# Minibinder mutations at the interface with a Paenibacillus DUF2564 protein

The target was a DUF2564 domain-containing protein from Paenibacillus.

Target sequence: MKHDHSSLQSFTTVAQASNSVKKLHHAVSQAMSHPTPDMLDQANKRLLRAENAVAVARQQLNYSGTEFAEEILSEEKERLTSLHASLASKKPEDN

Starting binder sequence: MTLEEFEKIVDEAIEEAKGKTEEEQEEIRLKLGKIIEEEAKKDPEGRKEKIFFFIIQIIAIPFDILEKHKKRLLKLYRKYVLGID

Co-folded model of the target and the binder:
């Protein structure tokens, strides 16, 4: 059978996506507060995990029902991208 | 309940969450999720799973994010709980 089901697995998948964007938000916020290579690396890893988890949930739910997690993922990705750009542009005179 | 009434409840939850630990904020989000679940019982359609998906996301999403995305949160409540697109 294919994965077209409204089962316990679908609830678990949504929970995994939601937790992933929560962890991503935390990691991005930490990196913004203390932009060290380790914090940036953790945020990048969390972004990849969150992108994968949200993509799985979105596809499994037939592209409806995970819009909030999708919105948050997009926002956090923009925040992290802006952080990287900021650090690359003005690296000599950091705070 | 109306969208305006729900917005007030969300605003109160956001204000209550200020200065709280993540664990305390999670408890406030759980209460918000329960309110949404109770409202869903008033109009039980075949969207019950989508409402639970919505609740799961609210419980997991930190309040500083919820505050920034309040408009989306209200739009999704209108869509899934009130059934108005």
């Amino acid at each position: 059978m294919k994965h077209d089901h409204s089962s316990l697995q679908s609830f678990t998948t949504v929970a995994q996506a939601s937790n992933s964007v929560k962890k991503l938000h935390h990691a991005v916020s930490q990196a913004m507060s203390h932009p060290t290579p380790d914090m940036l690396d953790q945020a990048n890893k969390r972004l990849l995990r969150a992108e994968n988890a949200v993509a799985v949930a979105r596809q499994q739910l037939n592209y409806s029902g995970t819009e909030f997690a999708e919105e948050i993922l997009s926002e956090e990705k923009e925040r992290l991208t802006s952080l990287h750009a900021s650090l690359a542009s003005k690296k000599p005179e950091d705070n | 309940m109306t969208l305006e009434e729900f917005e007030k409840i969300v605003d109160e939850a956001i204000e209550e969450a200020k200065g709280k630990t993540e664990e305390e904020q999670e408890e406030i989000r759980l209460k918000l999720g329960k309110i949404i679940e109770e409202e869903a019982k008033k109009d039980p359609e075949g969207r019950k799973e989508k409402i639970f998906f919505f609740i799961i996301q609210i419980i997991a999403i930190p309040f500083d994010i919820l505050e920034k995305h309040k408009k989306r949160l209200l739009k999704l409540y209108r869509k899934y709980v009130l059934g108005i697109d």

All structures and binding outcomes described here were computational predictions, and none was measured in the laboratory.

## The contact faces of binder helices 3 and 4

The first design carried I56W in binder helix 3, where Ile56 lay against target Phe11, Val14 and Ala15. It scored below the starting binder, which remained the parent sequence, the best design so far and the basis for the next. No reliable bound arrangement was predicted. Tryptophan is much larger than isoleucine and may not have fitted between the closely packed helices.

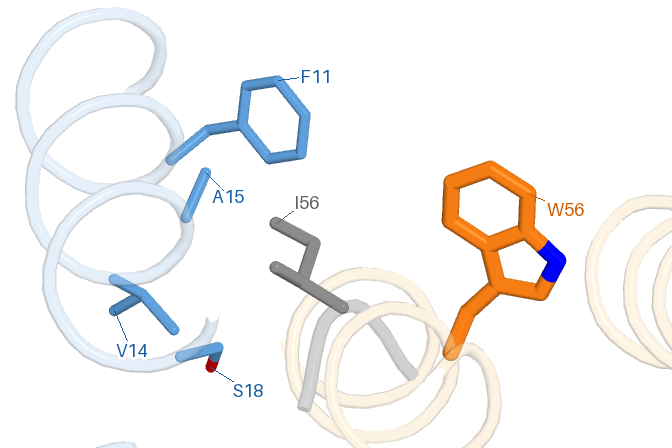
The I56W site with target Phe11, Val14, Ala15 and Ser18, showing the old side chain in gray, the new one in orange and target residues in blue. Dashes in these pictures mark polar contacts in a single prediction; only those that persist from model to model count as bonds in the text.

The next design combined Q57E/L66V. Binder Gln57, in helix 3, had hydrogen-bonded to the backbone of target Gly65, Phe68 and Ala69, while Leu66 in binder helix 4 touched target Phe68. The pair scored below the parent sequence and could not be placed on the target with confidence. Glutamate lacks the amide hydrogen-bond donor of glutamine, and valine has less reach than leucine, so either mutation could have been responsible.

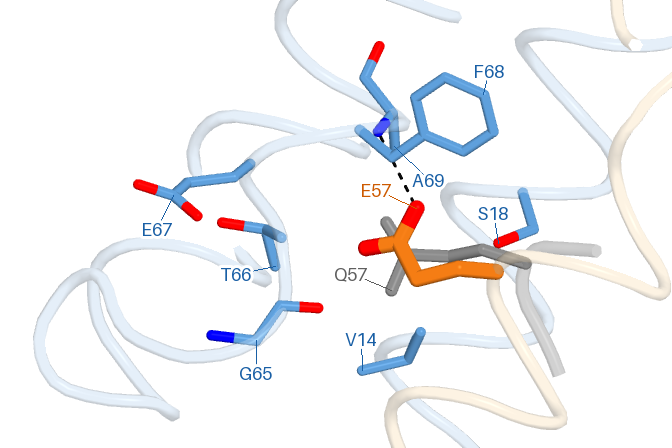
The Q57E mutation beside target Val14, Ser18 and the stretch from Gly65 to Ala69.

K79P replaced a lysine late in binder helix 4 that formed a salt bridge with target Glu67. This design also scored below the parent sequence, and its binding geometry was uncertain. Proline removed the positive charge and probably also distorted the helix, since its backbone nitrogen cannot donate a hydrogen bond.

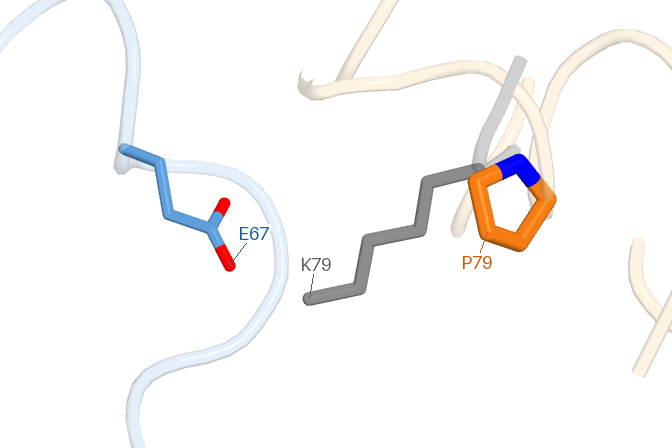
The K79P mutation and target Glu67.

About one turn earlier in the same helix, L76M altered a leucine that rested on target Glu67 and Phe68. The design scored above the parent sequence, and the mutation was carried forward. Met76 kept the same partners, while new contacts appeared between binder Ile61 and target Ser18, binder Arg72 and target Glu67, and binder Tyr80 and target Gly65. Binder Lys50 lost its hydrogen bond to the side chain of target Ser64. The flexible, unbranched methionine may have let the surrounding residues settle closer while keeping this site nonpolar.

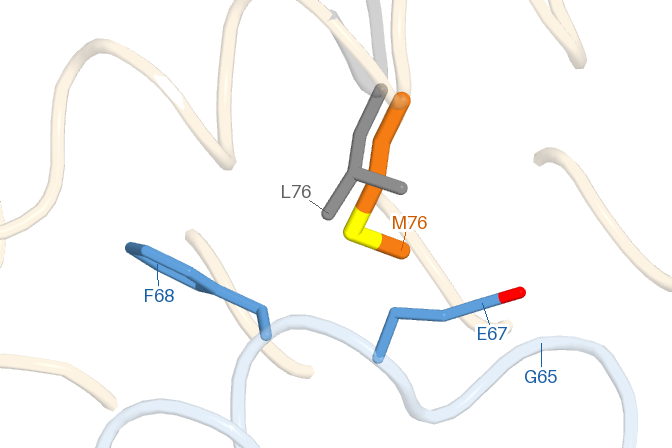
The L76M mutation with target Gly65, Glu67 and Phe68.

E22D/F52N changed binder Glu22, a helix 2 residue with no persistent target contact, and binder Phe52, which touched target Phe11 from helix 3. The combination scored above the parent sequence, and both mutations were retained. Asp22 still had no steady partner on the target, and Asn52 still touched Phe11. An aromatic ring thus appeared unnecessary at position 52, but the contacts did not explain the gain or assign it to either mutation.

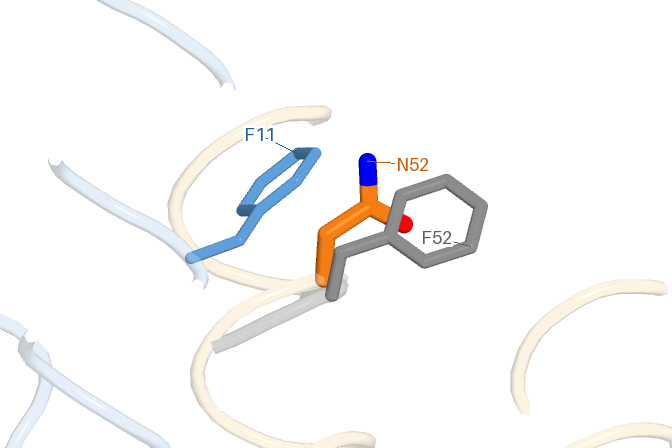
The F52N mutation next to target Phe11.

## The binder loop and the helix that follows it

I61F fell in the loop between binder helices 3 and 4, where Ile61 contacted target Ser18, Phe68 and Ile72. It scored far above the parent sequence and was carried forward with L76M and E22D/F52N. Phe61 kept the earlier contacts and also reached target Val21, Lys22 and Ala69. The backbone of binder Ala60 gained a hydrogen bond to target Lys22, binder Ile65 met target Phe68, and binder Lys68 no longer sat near the like charge of target Arg79. The larger ring probably filled a mostly hydrophobic hollow between the target helices that isoleucine had only partly occupied.

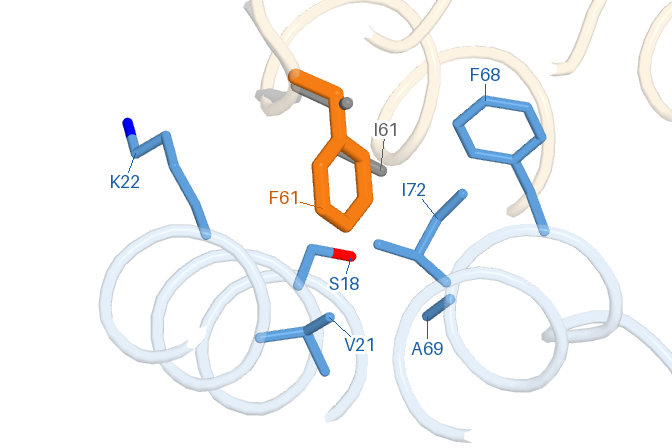
The I61F mutation among target Ser18, Val21, Lys22, Phe68, Ala69 and Ile72.

Two residues of binder helix 4 changed in M76R/Y80F. Met76 had lain against target Glu67 and Phe68, and Tyr80 had hydrogen-bonded to target Ser64, Glu67 and the Gly65 backbone. The design scored far below the parent sequence. Arg76 formed salt bridges with target Glu67 and Glu71 but left Phe68, and Phe80 only grazed target Ser64. Binder Arg72 gained a salt bridge to target Glu75, whereas binder Lys50 lost its hold on target Leu61 and Ser64. The added charge pairs apparently could not make up for the lost nonpolar packing and hydroxyl bonds, although the two mutations were not tested separately.

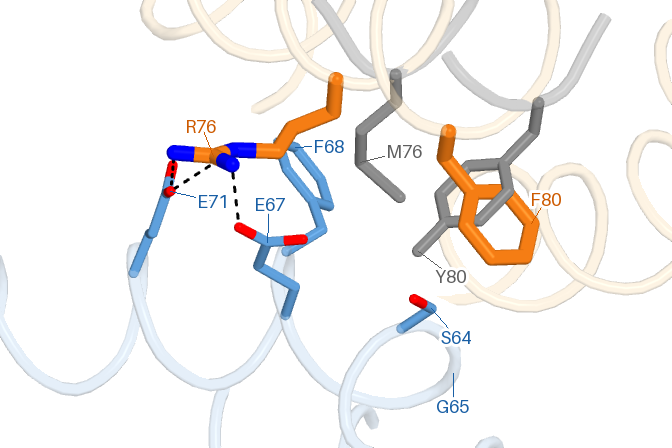
The M76R/Y80F mutations with target Ser64, Gly65, Glu67, Phe68 and Glu71.

L73Q/Y80R replaced the same hydrogen-bonding tyrosine together with binder Leu73, which touched target Phe68 from helix 4. This pair scored far below the parent sequence and gave no dependable model of the complex. Glutamine would have put a polar amide beside an aromatic ring, and arginine was unlikely to reproduce the geometry of the tyrosine hydroxyl. Either could have contributed.

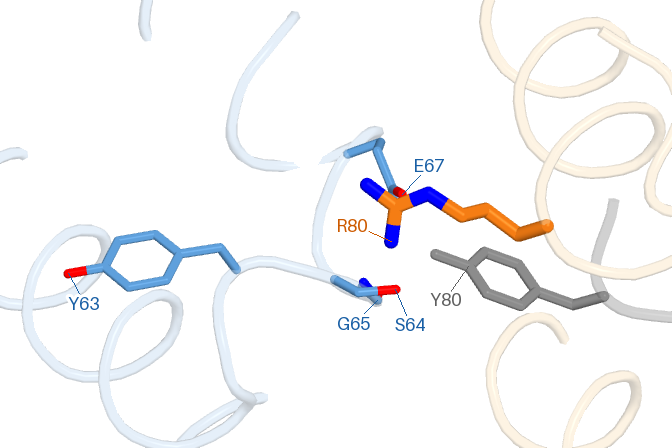
The Y80R mutation, with the variant overlaid on the earlier design's pose, near target Tyr63, Ser64, Gly65 and Glu67.

In I65R/M76Y, the outgoing helix 4 residues were binder Ile65, which contacted target His25, Phe68 and Ile72, and binder Met76, the neighbour of target Glu67 and Phe68. The resulting design scored far below the parent sequence. Arg65 hydrogen-bonded to target His25 and paired with Glu75 and Glu76, but it left Phe68 and Ile72 and approached the positive target Arg79. Tyr76 kept the methionine's partners and added a hydrogen bond to target Glu71, which also paired with binder Lys75. Binder Lys50 and Ala60, however, lost their backbone-mediated hydrogen bonds with the target. The new polar contacts seemed to come at the expense of hydrophobic packing and overall fit, with each mutation's share unresolved.

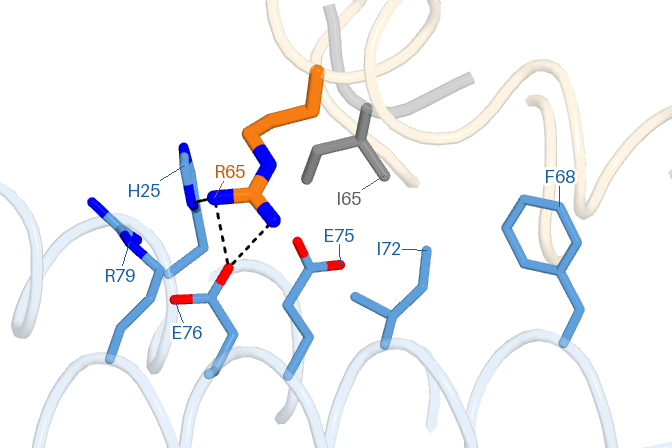
The I65R mutation with target His25, Phe68, Ile72, Glu75, Glu76 and Arg79.

## The rim of the interface and the surface around target Phe68

E49K reversed a charge in binder helix 3, where Glu49 made only glancing contact with target Ser6, Ser7 and Phe11. The design scored far below the parent sequence. Lys49 lay against target Ser7 and hydrogen-bonded to it, so the contacts offered no explanation for the drop.

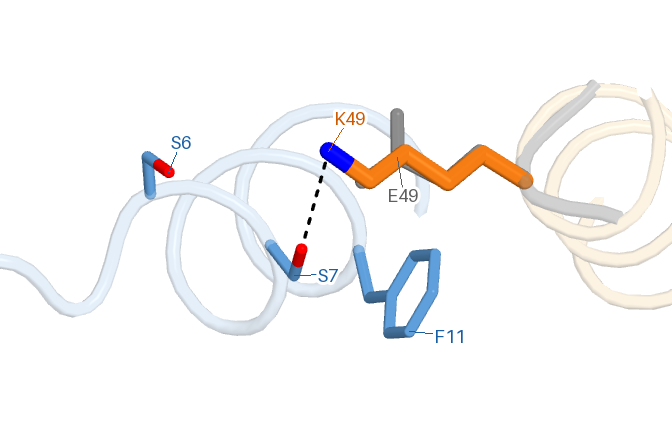
The E49K mutation near target Ser6, Ser7 and Phe11.

Back in the binder loop, F61R exchanged the ring that lay among target Ser18, Val21, Lys22, Phe68, Ala69 and Ile72 for arginine. It scored far below the parent sequence, and its position on the target could not be predicted reliably. Burying a charge in this largely nonpolar hollow, beside the positive Lys22, was probably costly.

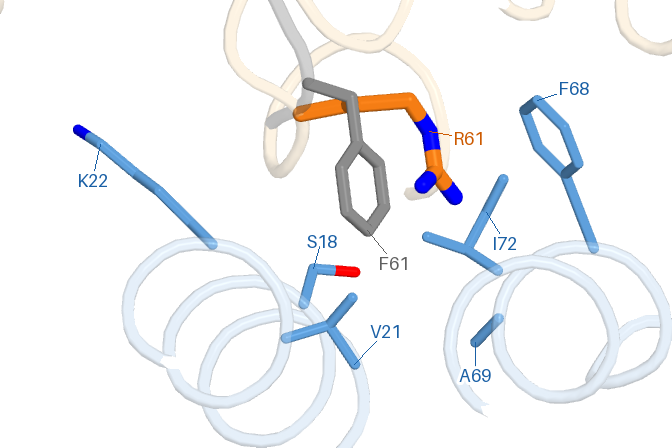
The F61R mutation among target Ser18, Val21, Lys22, Phe68, Ala69 and Ile72.

Y80K changed only binder Tyr80, the hydrogen-bond partner of target Ser64, Gly65 and Glu67. With lysine there, the design scored far below the parent sequence. Lys80 made just a salt bridge to Glu67, and binder Lys50 again let go of target Leu61 and Ser64. New packing of binder Gln57, Ile58 and Ala60 on target Gly65, Phe68 and Ser18, respectively, did not compensate. Together with the designs containing Phe80 and Arg80, this suggested that the site preferred a hydroxyl held in place by a rigid ring.

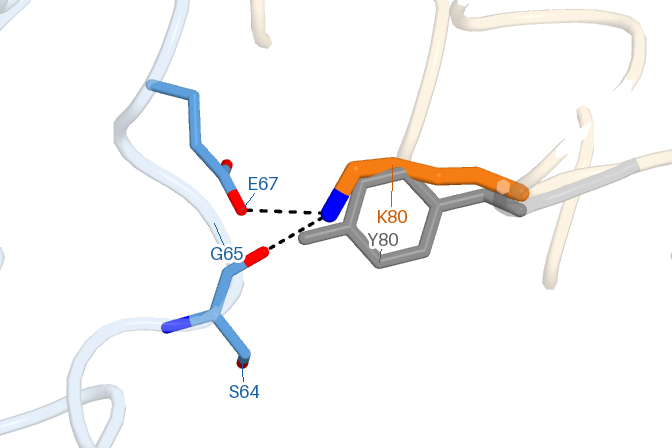
The Y80K mutation with target Ser64, Gly65 and Glu67.

L73Y put an aromatic residue in place of the binder leucine that rested against target Phe68. The design scored far below the parent sequence. Tyr73 made only marginal contact with Phe68, and the hydrogen bond from the binder Ala60 backbone to target Lys22 disappeared. A compact nonpolar side chain probably fitted best here, a reading also consistent with the earlier design containing Gln73.

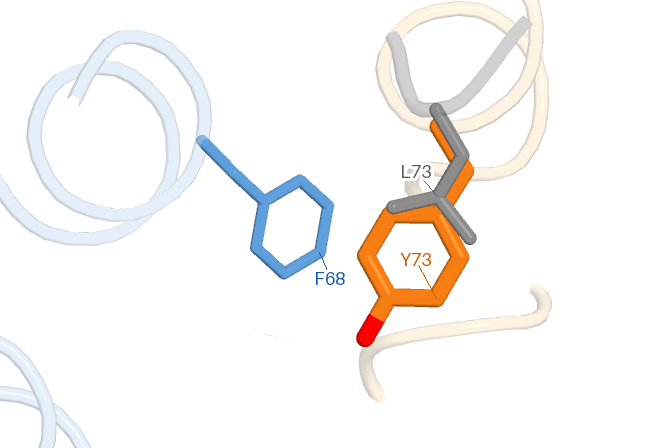
The L73Y mutation beside target Phe68.

F61L/H69K altered both the loop phenylalanine that spanned the target helices and binder His69 in helix 4. The histidine had touched target Phe68 and Ile72 and hydrogen-bonded to Glu71 and Glu75. This design scored far below the parent sequence, with no trustworthy bound structure. Leucine, like the original isoleucine, may have underfilled the hollow, and lysine may have lacked the histidine's combination of flat packing and directed hydrogen bonds. The two effects could not be separated.

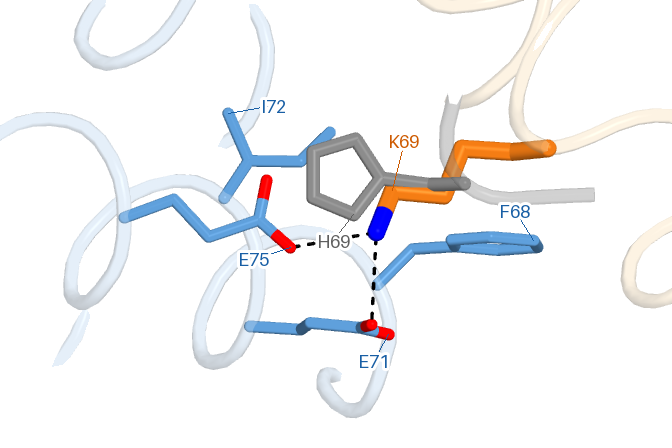
The H69K mutation with target Phe68, Glu71, Ile72 and Glu75.

## The target's Phe11 patch and acidic ridge

F53Y added a hydroxyl to binder Phe53, which contacted target Ser10, Phe11, Val14, Leu61 and Gly65 from helix 3. The design scored about level with the parent sequence, and the mutation was not retained. Tyr53 kept all of those contacts except Gly65. The shared ring probably did the packing, with the hydroxyl tolerated but adding no evident benefit.

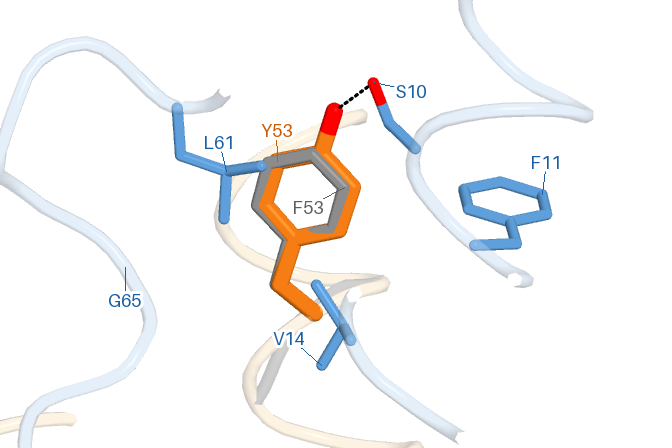
The F53Y mutation among target Ser10, Phe11, Val14, Leu61 and Gly65.

R72V shortened a binder helix 4 residue that lay along target Glu67, Phe68 and Glu71 and formed a salt bridge with Glu71. It scored below the parent sequence. Val72 touched the same residues, but the salt bridge was gone, as was the hydrogen bond from binder His69 to target Glu71. Packing alone therefore seemed insufficient at this acidic part of the target.

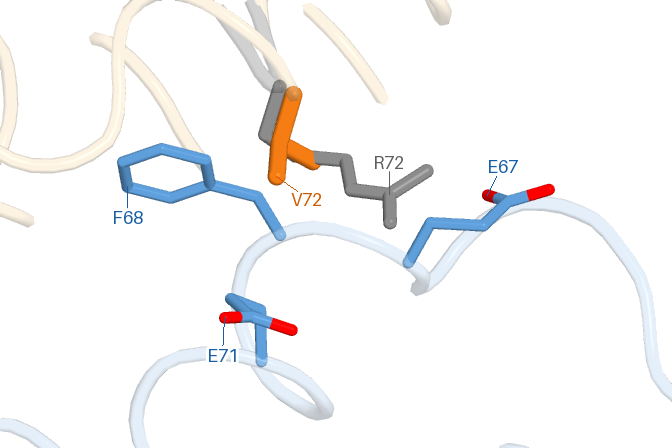
The R72V mutation with target Glu67, Phe68 and Glu71.

F53L/K79E replaced the binder ring on the target's Phe11 patch and the binder lysine that paired with target Glu67. The combination scored below the parent sequence. Leu53 retained target Ser10, Phe11, Val14 and Leu61 but not Gly65, and Glu79 made no lasting target contact. Binder Lys50 also lost its bond to the target Leu61 backbone, and binder Tyr80 its packing on target Gly65. The smaller side chain at position 53, the reversed charge near Glu67, or both may have caused the decline.

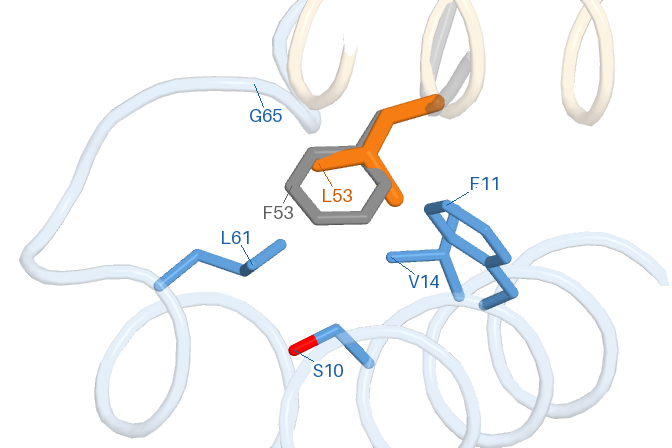
The F53L mutation among target Ser10, Phe11, Val14, Leu61 and Gly65.

## The interface as a whole

The best design carried E22D/F52N/I61F/L76M. It scored far above the starting binder, and its interface was predicted with confidence.

Final binder sequence: MTLEEFEKIVDEAIEEAKGKTDEEQEEIRLKLGKIIEEEAKKDPEGRKEKINFFIIQIIAFPFDILEKHKKRLLKMYRKYVLGID

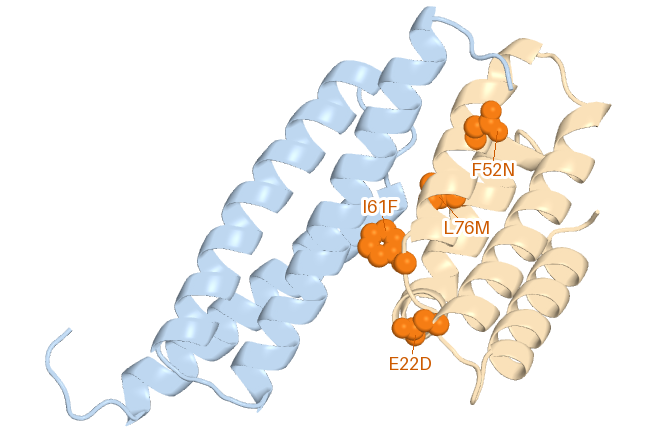
The whole final complex, with the target in pale blue, the binder in pale orange and the side chains that differ from the start as orange spheres.

The predictions favored a hydrophobic core built around target Phe68. Phenylalanine at binder position 61 bridged the target helices and gave the largest gain, while binder Ile65, Leu66, Leu73 and Met76 surrounded Phe68, with methionine preferred to leucine at position 76. On the patch formed by target Phe11 and Val14, either phenylalanine or tyrosine served at binder position 53, isoleucine was preferred to tryptophan at 56, and no ring appeared necessary at 52.

Around that core, the predictions favored well-placed polar groups. Binder Tyr80, Gln57 and Lys50 hydrogen-bonded to the target's Ser64 to Thr66 loop and its flanks, while binder His69, Arg72 and Lys79 faced the acidic ridge of target Glu67, Glu71 and Glu75. Glutamate was also preferred to lysine at binder position 49, for reasons the contacts did not reveal.

Predicted binding was weaker in designs that put a charge at binder position 61, 65 or 76, a bulky ring at 56 or 73, or a proline in helix 4, and in those that gave up Tyr80, Arg72 or Lys79. The evidence against charge at 65 and 76 came only from paired mutations. New salt bridges did not rescue any design that had lost core packing or the hydrogen bonds of Tyr80.